User: The target is MLP-like protein 43 from Pentapetalae, possibly just one domain of it: MAEASSLVGKLETEVEIKASAKKFHHMFTERPHHVSKATPDKIHGCELHEGDWGKVGSIVIWKYVHDGKLTVGKNKIEAVDPEKNLITFKVLEGDLMNEYKSFAFTLQVTPKQGESGSIAHWHLEYEKISEEVAHPETLLQFCVEISKEIDEHLLAEE
The starting minibinder is: MSEREKRMKKYKKFARKVLKYSDDEILRSYAENALYYYKYPEDEEYVDLGEFSAELAIKYLKKLSQ

The two are predicted to dock like this:
């Protein structure tokens, strides 16, 4: 639900993938440091800064190229729900904080009903620092693109 | 020294040169990532990721020189 402020927003989208929900979710919880192999031109890496992979409260550093620019973010793992295949990364520091007062990425993956494959649901929740800041539509599209590349990578591993 | 250790040593040297001499942020990011993974040489998967990142840096550097 949107806040009373025009600066607060949420964007979401769904991406059809062929990998299982558990396996796709595990890429972000157990194996985020491997994502660079799936999306080498987009996500360059994930560093474990504090804590452990996939643990709530842990801190990771994501490095990725978006709109032709390197973006670095220090993120807290805010939520992990293995039963719902959900993970939330809350941005604590980094390039996004130049434009947003707050920013969180949530991925939830659900199996398709009656067939193989899954749906990756992304939502971005944020507060802009000013009205001049655009809503992060290109970053949502970035999530769509990496989902397709990660899906292809996971299928090839099998 | 094994071939794997020789390659890691060579790639770490390359990555350090990138960070010393280049201001290209994308090239630097690949180099930094290689060095991060190479902090864990006992973990074969981290070594593989380090090699992958270093090779991406090399490939990207060649692209820049064209």
């Amino acid at each position: 639900m949107a806040e009373a402020s025009s600066l607060v927003g949420k964007l979401e989208t769904e991406v059809e993938i062929k990998a299982s929900a558990k396996k796709f979710h595990h890429m972000f919880t157990e194996r985020p440091h491997h994502v660079s192999k799936a999306t080498p031109d987009k996500i360059h890496g994930c560093e474990l800064h504090e804590g452990d992979w996939g643990k709530v409260g842990s801190i990771v550093i994501w490095k990725y190229v978006h709109d032709g620019k390197l973006t670095v973010g220090k993120n807290k793992i805010e939520a992990v729900d293995p039963e719902k295949n959900l993970i939330t990364f809350k941005v604590l520091e980094g390039d996004l904080m130049n434009e947003y007062k707050s920013f969180a990425f949530t991925l939830q993956v659900t199996p398709k009903q009656g067939e193989s494959g899954s749906i990756a649901h992304w939502h971005l929740e944020y507060e802009k620092i000013s009205e001049e800041v655009a809503h992060p539509e290109t970053l949502l599209q970035f999530c769509v693109e990496i989902s397709k590349e990660i899906d292809e990578h996971l299928l090839a591993e099998e | 020294m094994s071939e794997r250790e020789k390659r890691m040593k060579k790639y770490k040297k390359f990555a350090r040169k990138v960070l010393k001499y280049s201001d290209d942020e994308i090239l630097r990011s690949y180099a930094e990532n290689a060095l991060y993974y190479y902090k864990y040489p006992e973990d074969e998967e981290y070594v593989d990721l380090g090699e992958f990142s270093a090779e991406l840096a090399i490939k990207y550097l060649k692209k820049l020189s064209q």
Where do they meet?

Expert: The binder's second and third helices face a target site spanning helical H33, H34, S36 and K37, loop residue P40, and strand residues H44 to L48, K63, V65 and L70. All structures and binding outcomes here are computer predictions, not measurements.

User: True or false: editing the binder with E25P, Y30W and L56Q changes predicted binding very little.

Expert: False; predicted binding improves, making this the running best. In helix 2, W30 loses tyrosine's hydrogen bond to the target's P40 backbone but keeps the one to H44, and its broader ring covers S36, P40 and H44. P25 still touches target L70, while Q56 only grazes P40. The wider packing may help, though no edit is isolated.

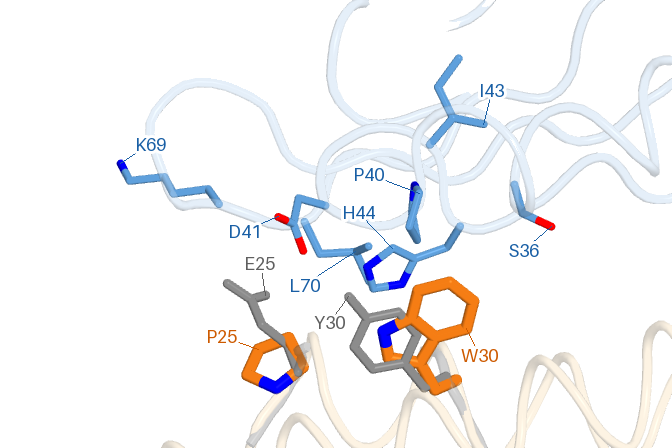
Y30W and E25P near target S36, P40, H44 and L70, with old side chains gray, new ones orange and target residues blue. Here and below, any dashes link polar atoms that lie close in one sampled model; the description keeps to bonds found in a majority of the models.

User: Does the E45D, Q56K variant bind more tightly or more loosely than the running best?

Expert: Far more loosely, by prediction, with no reliable placement. In helix 3, E45 packs against and hydrogen-bonds to target H34, which the shorter aspartate may not reach. K56 also adds positive charge near target P40.

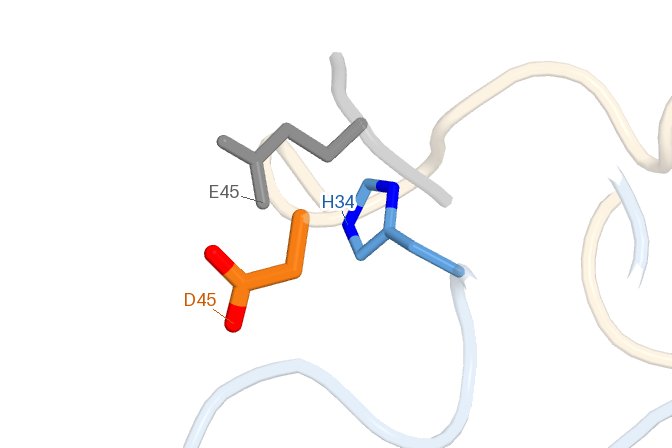
E45D beside target H34, overlaid on the earlier pose.

User: What would you anticipate from I26K with E45Q?

Expert: A steep predicted decline, leaving the pose uncertain. Binder I26 rests on target H44 and V65, where burying a charged lysine could be costly. Q45 keeps glutamate's length but removes its charge beside target H34.

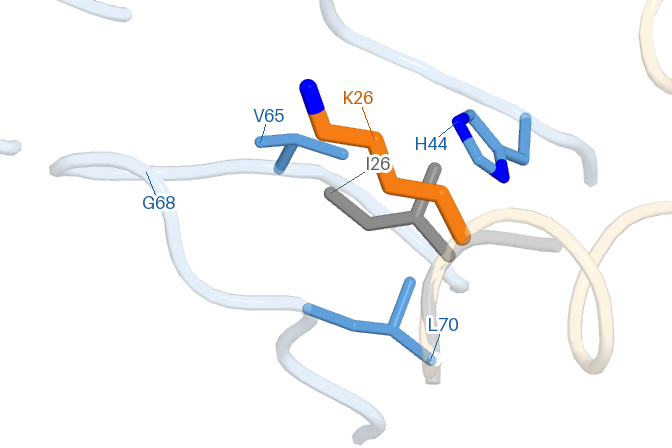
I26K near target H44 and V65, overlaid on the earlier pose.

User: True or false: I26P, S29A and D48R hardly change predicted binding.

Expert: False; it deteriorates sharply, and no clear pose emerges. Proline may distort helix 2 where I26 meets target V65, and alanine cannot make S29's hydrogen bond to target H44. R48 puts a positive charge near target K37, which D48 only brushes.

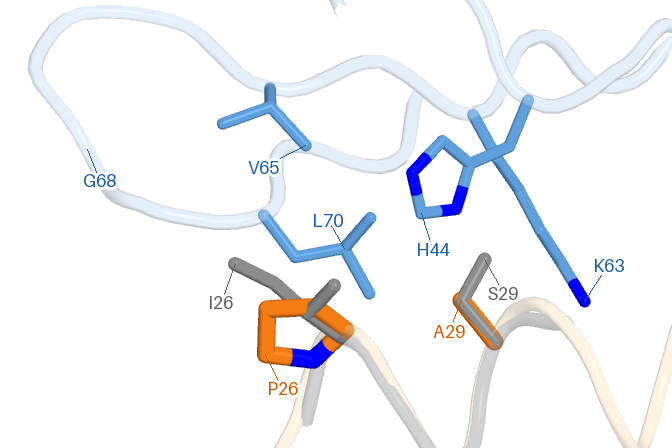
I26P and S29A near target H44, V65 and L70, overlaid on the earlier pose.

User: Is binding tighter or looser with Y36G and Y46F?

Expert: Tighter in the prediction, so both edits carry forward. Glycine gives up Y36's packing on target E47 and its hydrogen bond to the L48 backbone. F46 touches target H33 less than tyrosine does, and binder Y37 and L49 lose their packing there too. These losses do not explain the gain.

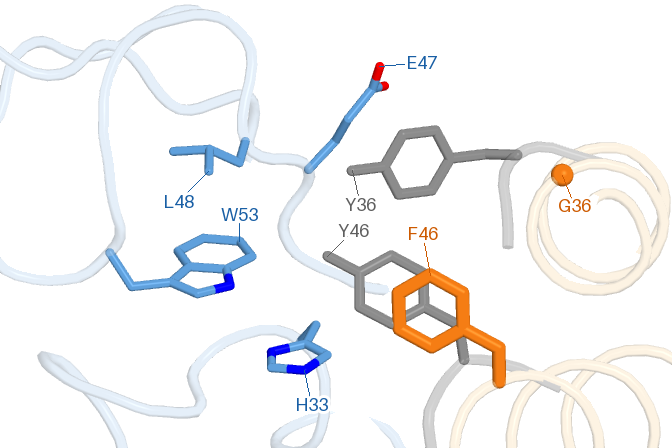
Y36G and Y46F near target H33, E47, L48 and W53.

User: What should I expect from E32K and L49M?

Expert: A large predicted decline, without a dependable pose. Binder E32 forms a salt bridge with target K63, which lysine would turn into repulsion. Methionine is hydrophobic but more flexible than L49, and may fit target H34 and K37 less well.

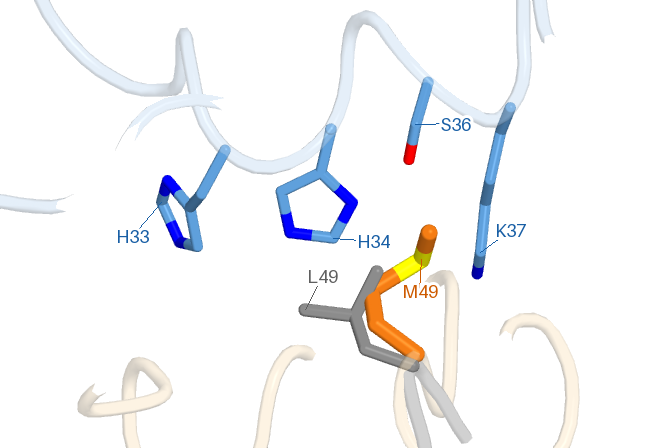
L49M near target H33, H34 and K37, overlaid on the earlier pose.

User: True or false: E3K, W30Y and Q56L leave predicted binding about the same.

Expert: False; it falls greatly and the pose shifts. Position 3, in helix 1, makes no lasting contact either way. Y30 keeps only the packing on target H44, losing S36, P40 and the hydrogen bond, while L56 lies on target D41 instead of P40. Binder E45 and L49 also leave target H34. This suggests that W30, Q56 or both help seat the binder.

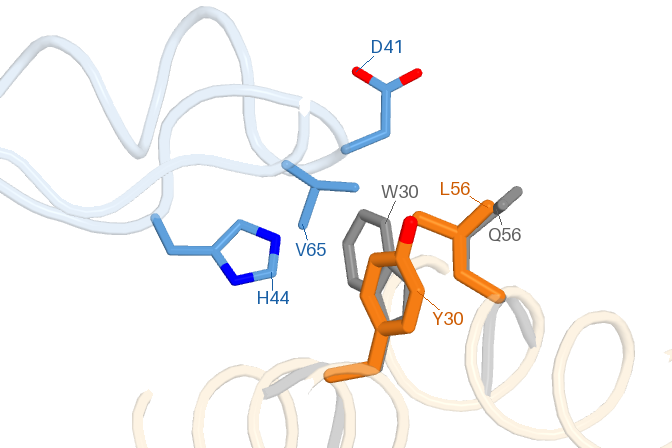
W30Y and Q56L near target D41, H44 and V65, with the old binder overlaid on the new pose.

User: Do L49D and F52V tighten or loosen binding?

Expert: They are predicted to loosen it greatly, with no settled pose. Aspartate puts a charge where L49 packs against target H34 and K37, and valine is probably too small to replace F52's ring across target S36, K37 and P40.

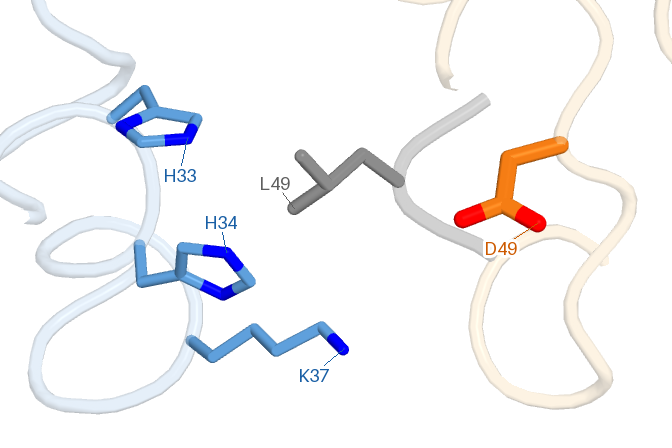
L49D near target H33, H34 and K37, overlaid on the earlier pose.

User: What would N33R with D48Y do?

Expert: Predicted binding drops steeply, and the placement becomes unclear. Binder N33 hydrogen-bonds to the target's H44 backbone and to K63, where a long, positive arginine could crowd the strand and repel the lysine. Y48 adds bulk where D48 scarcely meets target K37.

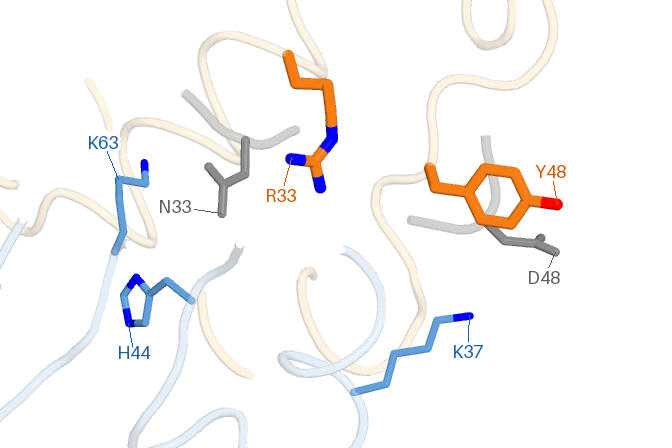
N33R and D48Y near target K37, H44 and K63, overlaid on the earlier pose.

User: True or false: N33V and G36Y make little difference to predicted binding.

Expert: False; it improves, and this becomes the running best. V33 trades asparagine's hydrogen bonds for compact packing on target H44 and G45. Y36 regains target E47 and the hydrogen bond to the L48 backbone, while binder Y37 and F46 settle against target H33. Either edit could be responsible.

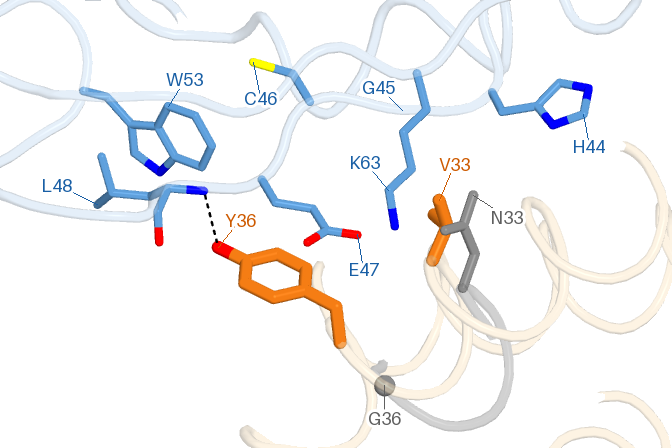
N33V and G36Y along target H44 to L48.

User: Is the W30Q, Y36I variant tighter or looser?

Expert: Much looser, as modelled, with no trustworthy pose. Glutamine lacks W30's broad face for target P40 and H44, and isoleucine cannot hydrogen-bond to the target's L48 backbone. Since an earlier running best manages with G36, losing tryptophan may matter more.

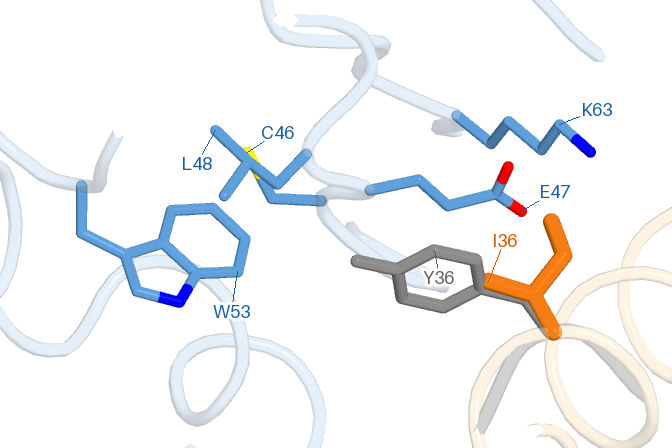
Y36I near target E47 and L48, overlaid on the earlier pose.

User: What do you anticipate for V33H and L49R?

Expert: A large predicted loss, with the pose unresolved. Histidine may be too bulky for V33's spot against target H44 and G45. Arginine brings positive charge to where L49 nestles among target H33, H34 and the positive K37.

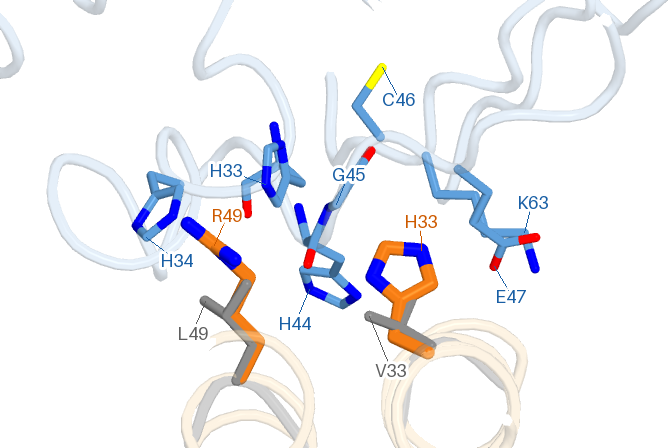
V33H and L49R near target H33, H34, H44 and G45, overlaid on the earlier pose.

User: True or false: I26Y, Y36L and F52V barely alter predicted binding.

Expert: False; it worsens greatly, and the binder finds no firm position. Tyrosine may crowd I26's contact with target V65, leucine cannot form Y36's hydrogen bond to target L48, and valine again removes the ring lying on target P40.

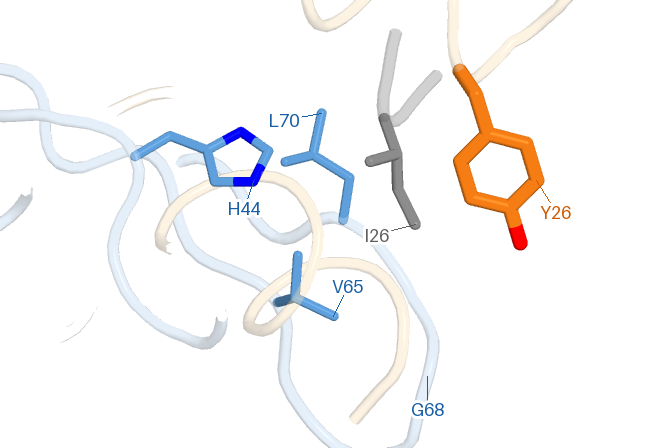
I26Y near target H44, V65 and L70, overlaid on the earlier pose.

User: Do L49F and F52I give tighter or looser binding?

Expert: Far looser in the prediction, with no convincing pose. Both positions stay hydrophobic, so shape probably matters: a ring may overfill L49's place by target H33 and H34, while isoleucine may cover less of target S36, K37 and P40.

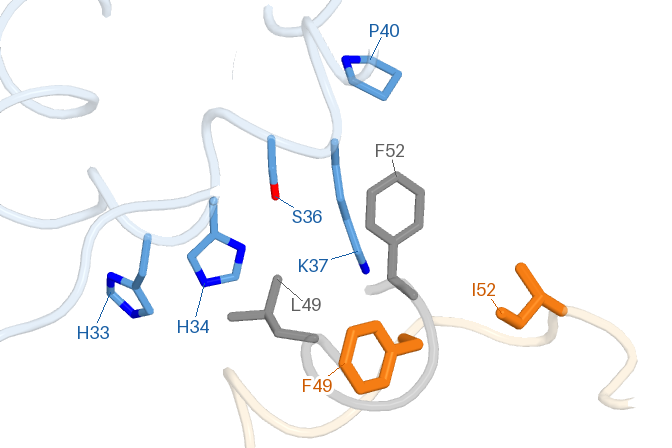
L49F and F52I near target H33, H34, K37 and P40, overlaid on the earlier pose.

User: What outcome would you expect from P25K, E32V and F52L?

Expert: A sharp computed decline, with the placement in doubt. Lysine replaces P25 against hydrophobic target L70, valine removes the salt bridge to target K63, and leucine lacks F52's flat face. Any of these could contribute.

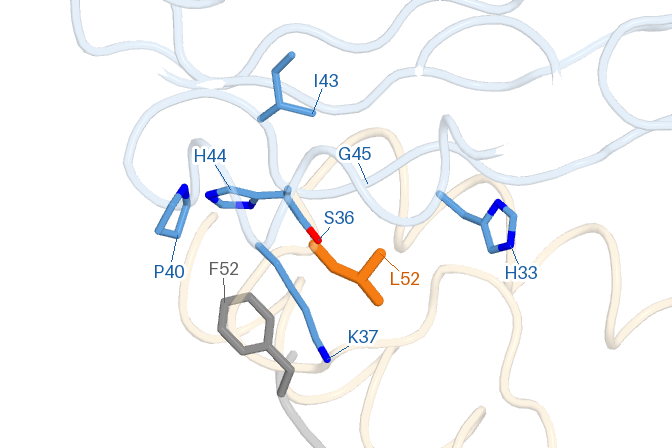
F52L near target S36, K37 and P40, overlaid on the earlier pose.

User: True or false: V33I and F52N change predicted binding very little.

Expert: False; it deteriorates greatly, and the binder adopts another pose. I33 lies on target L70 instead of H44 and G45, while N52 leaves target S36, K37 and P40 and just skims K69. Losing the aromatic ring may unseat the binder, though the added bulk at 33 could too.

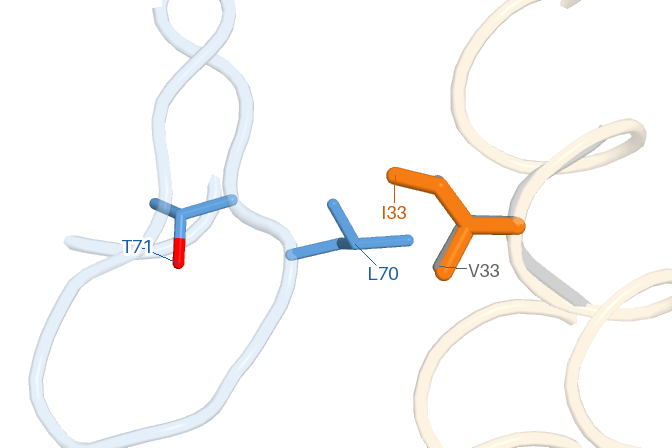
V33I near target L70 and T71, with the old binder overlaid on the new pose.

User: Which design comes out best overall?

Expert: The one carrying E25P, Y30W, N33V, Y46F and L56Q, with Y36 restored. It is predicted to bind far better than the start, with a confidently modelled interface: MSEREKRMKKYKKFARKVLKYSDDPILRSWAEVALYYYKYPEDEEFVDLGEFSAEQAIKYLKKLSQ

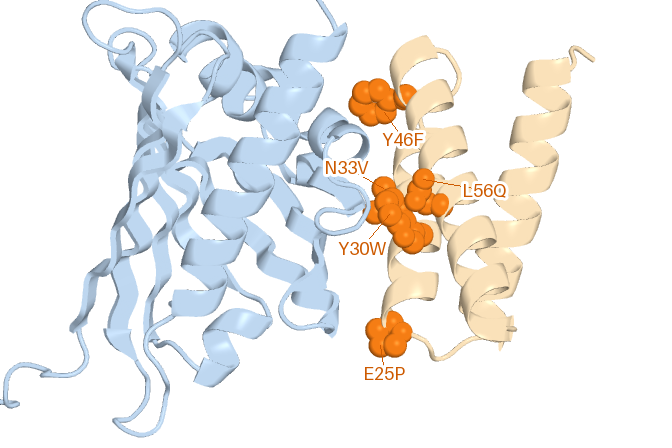
The final complex, with the target pale blue, the binder pale orange and side chains that differ from the start as orange spheres.

User: So what does this target want from a binder?

Expert: Every variant combines edits, so these preferences are inferences. On helix 2, the predictions favor tryptophan at 30 across target P40 and H44, and a compact residue such as valine at 33 against H44 and G45. P25 and I26 cover target L70 and V65, S29 hydrogen-bonds to H44, and E32 pairs with K63. Y36 and Y37 bond to the target backbone at L48 and H33, though Y36 appears dispensable.

On helix 3, they favor glutamate at 45 by target H34, phenylalanine at 46 on H33, leucine at 49 among H33, H34 and K37, and phenylalanine at 52 over S36, K37 and P40. They disfavor variants that put positive charge near target K37 or K63, place charge at binder 26 or 49, enlarge 33, or shrink the rings at 30 and 52. Even hydrophobic swaps at 49 and 52 appear only in much poorer variants, so the fit there seems to depend on shape as well as hydrophobicity.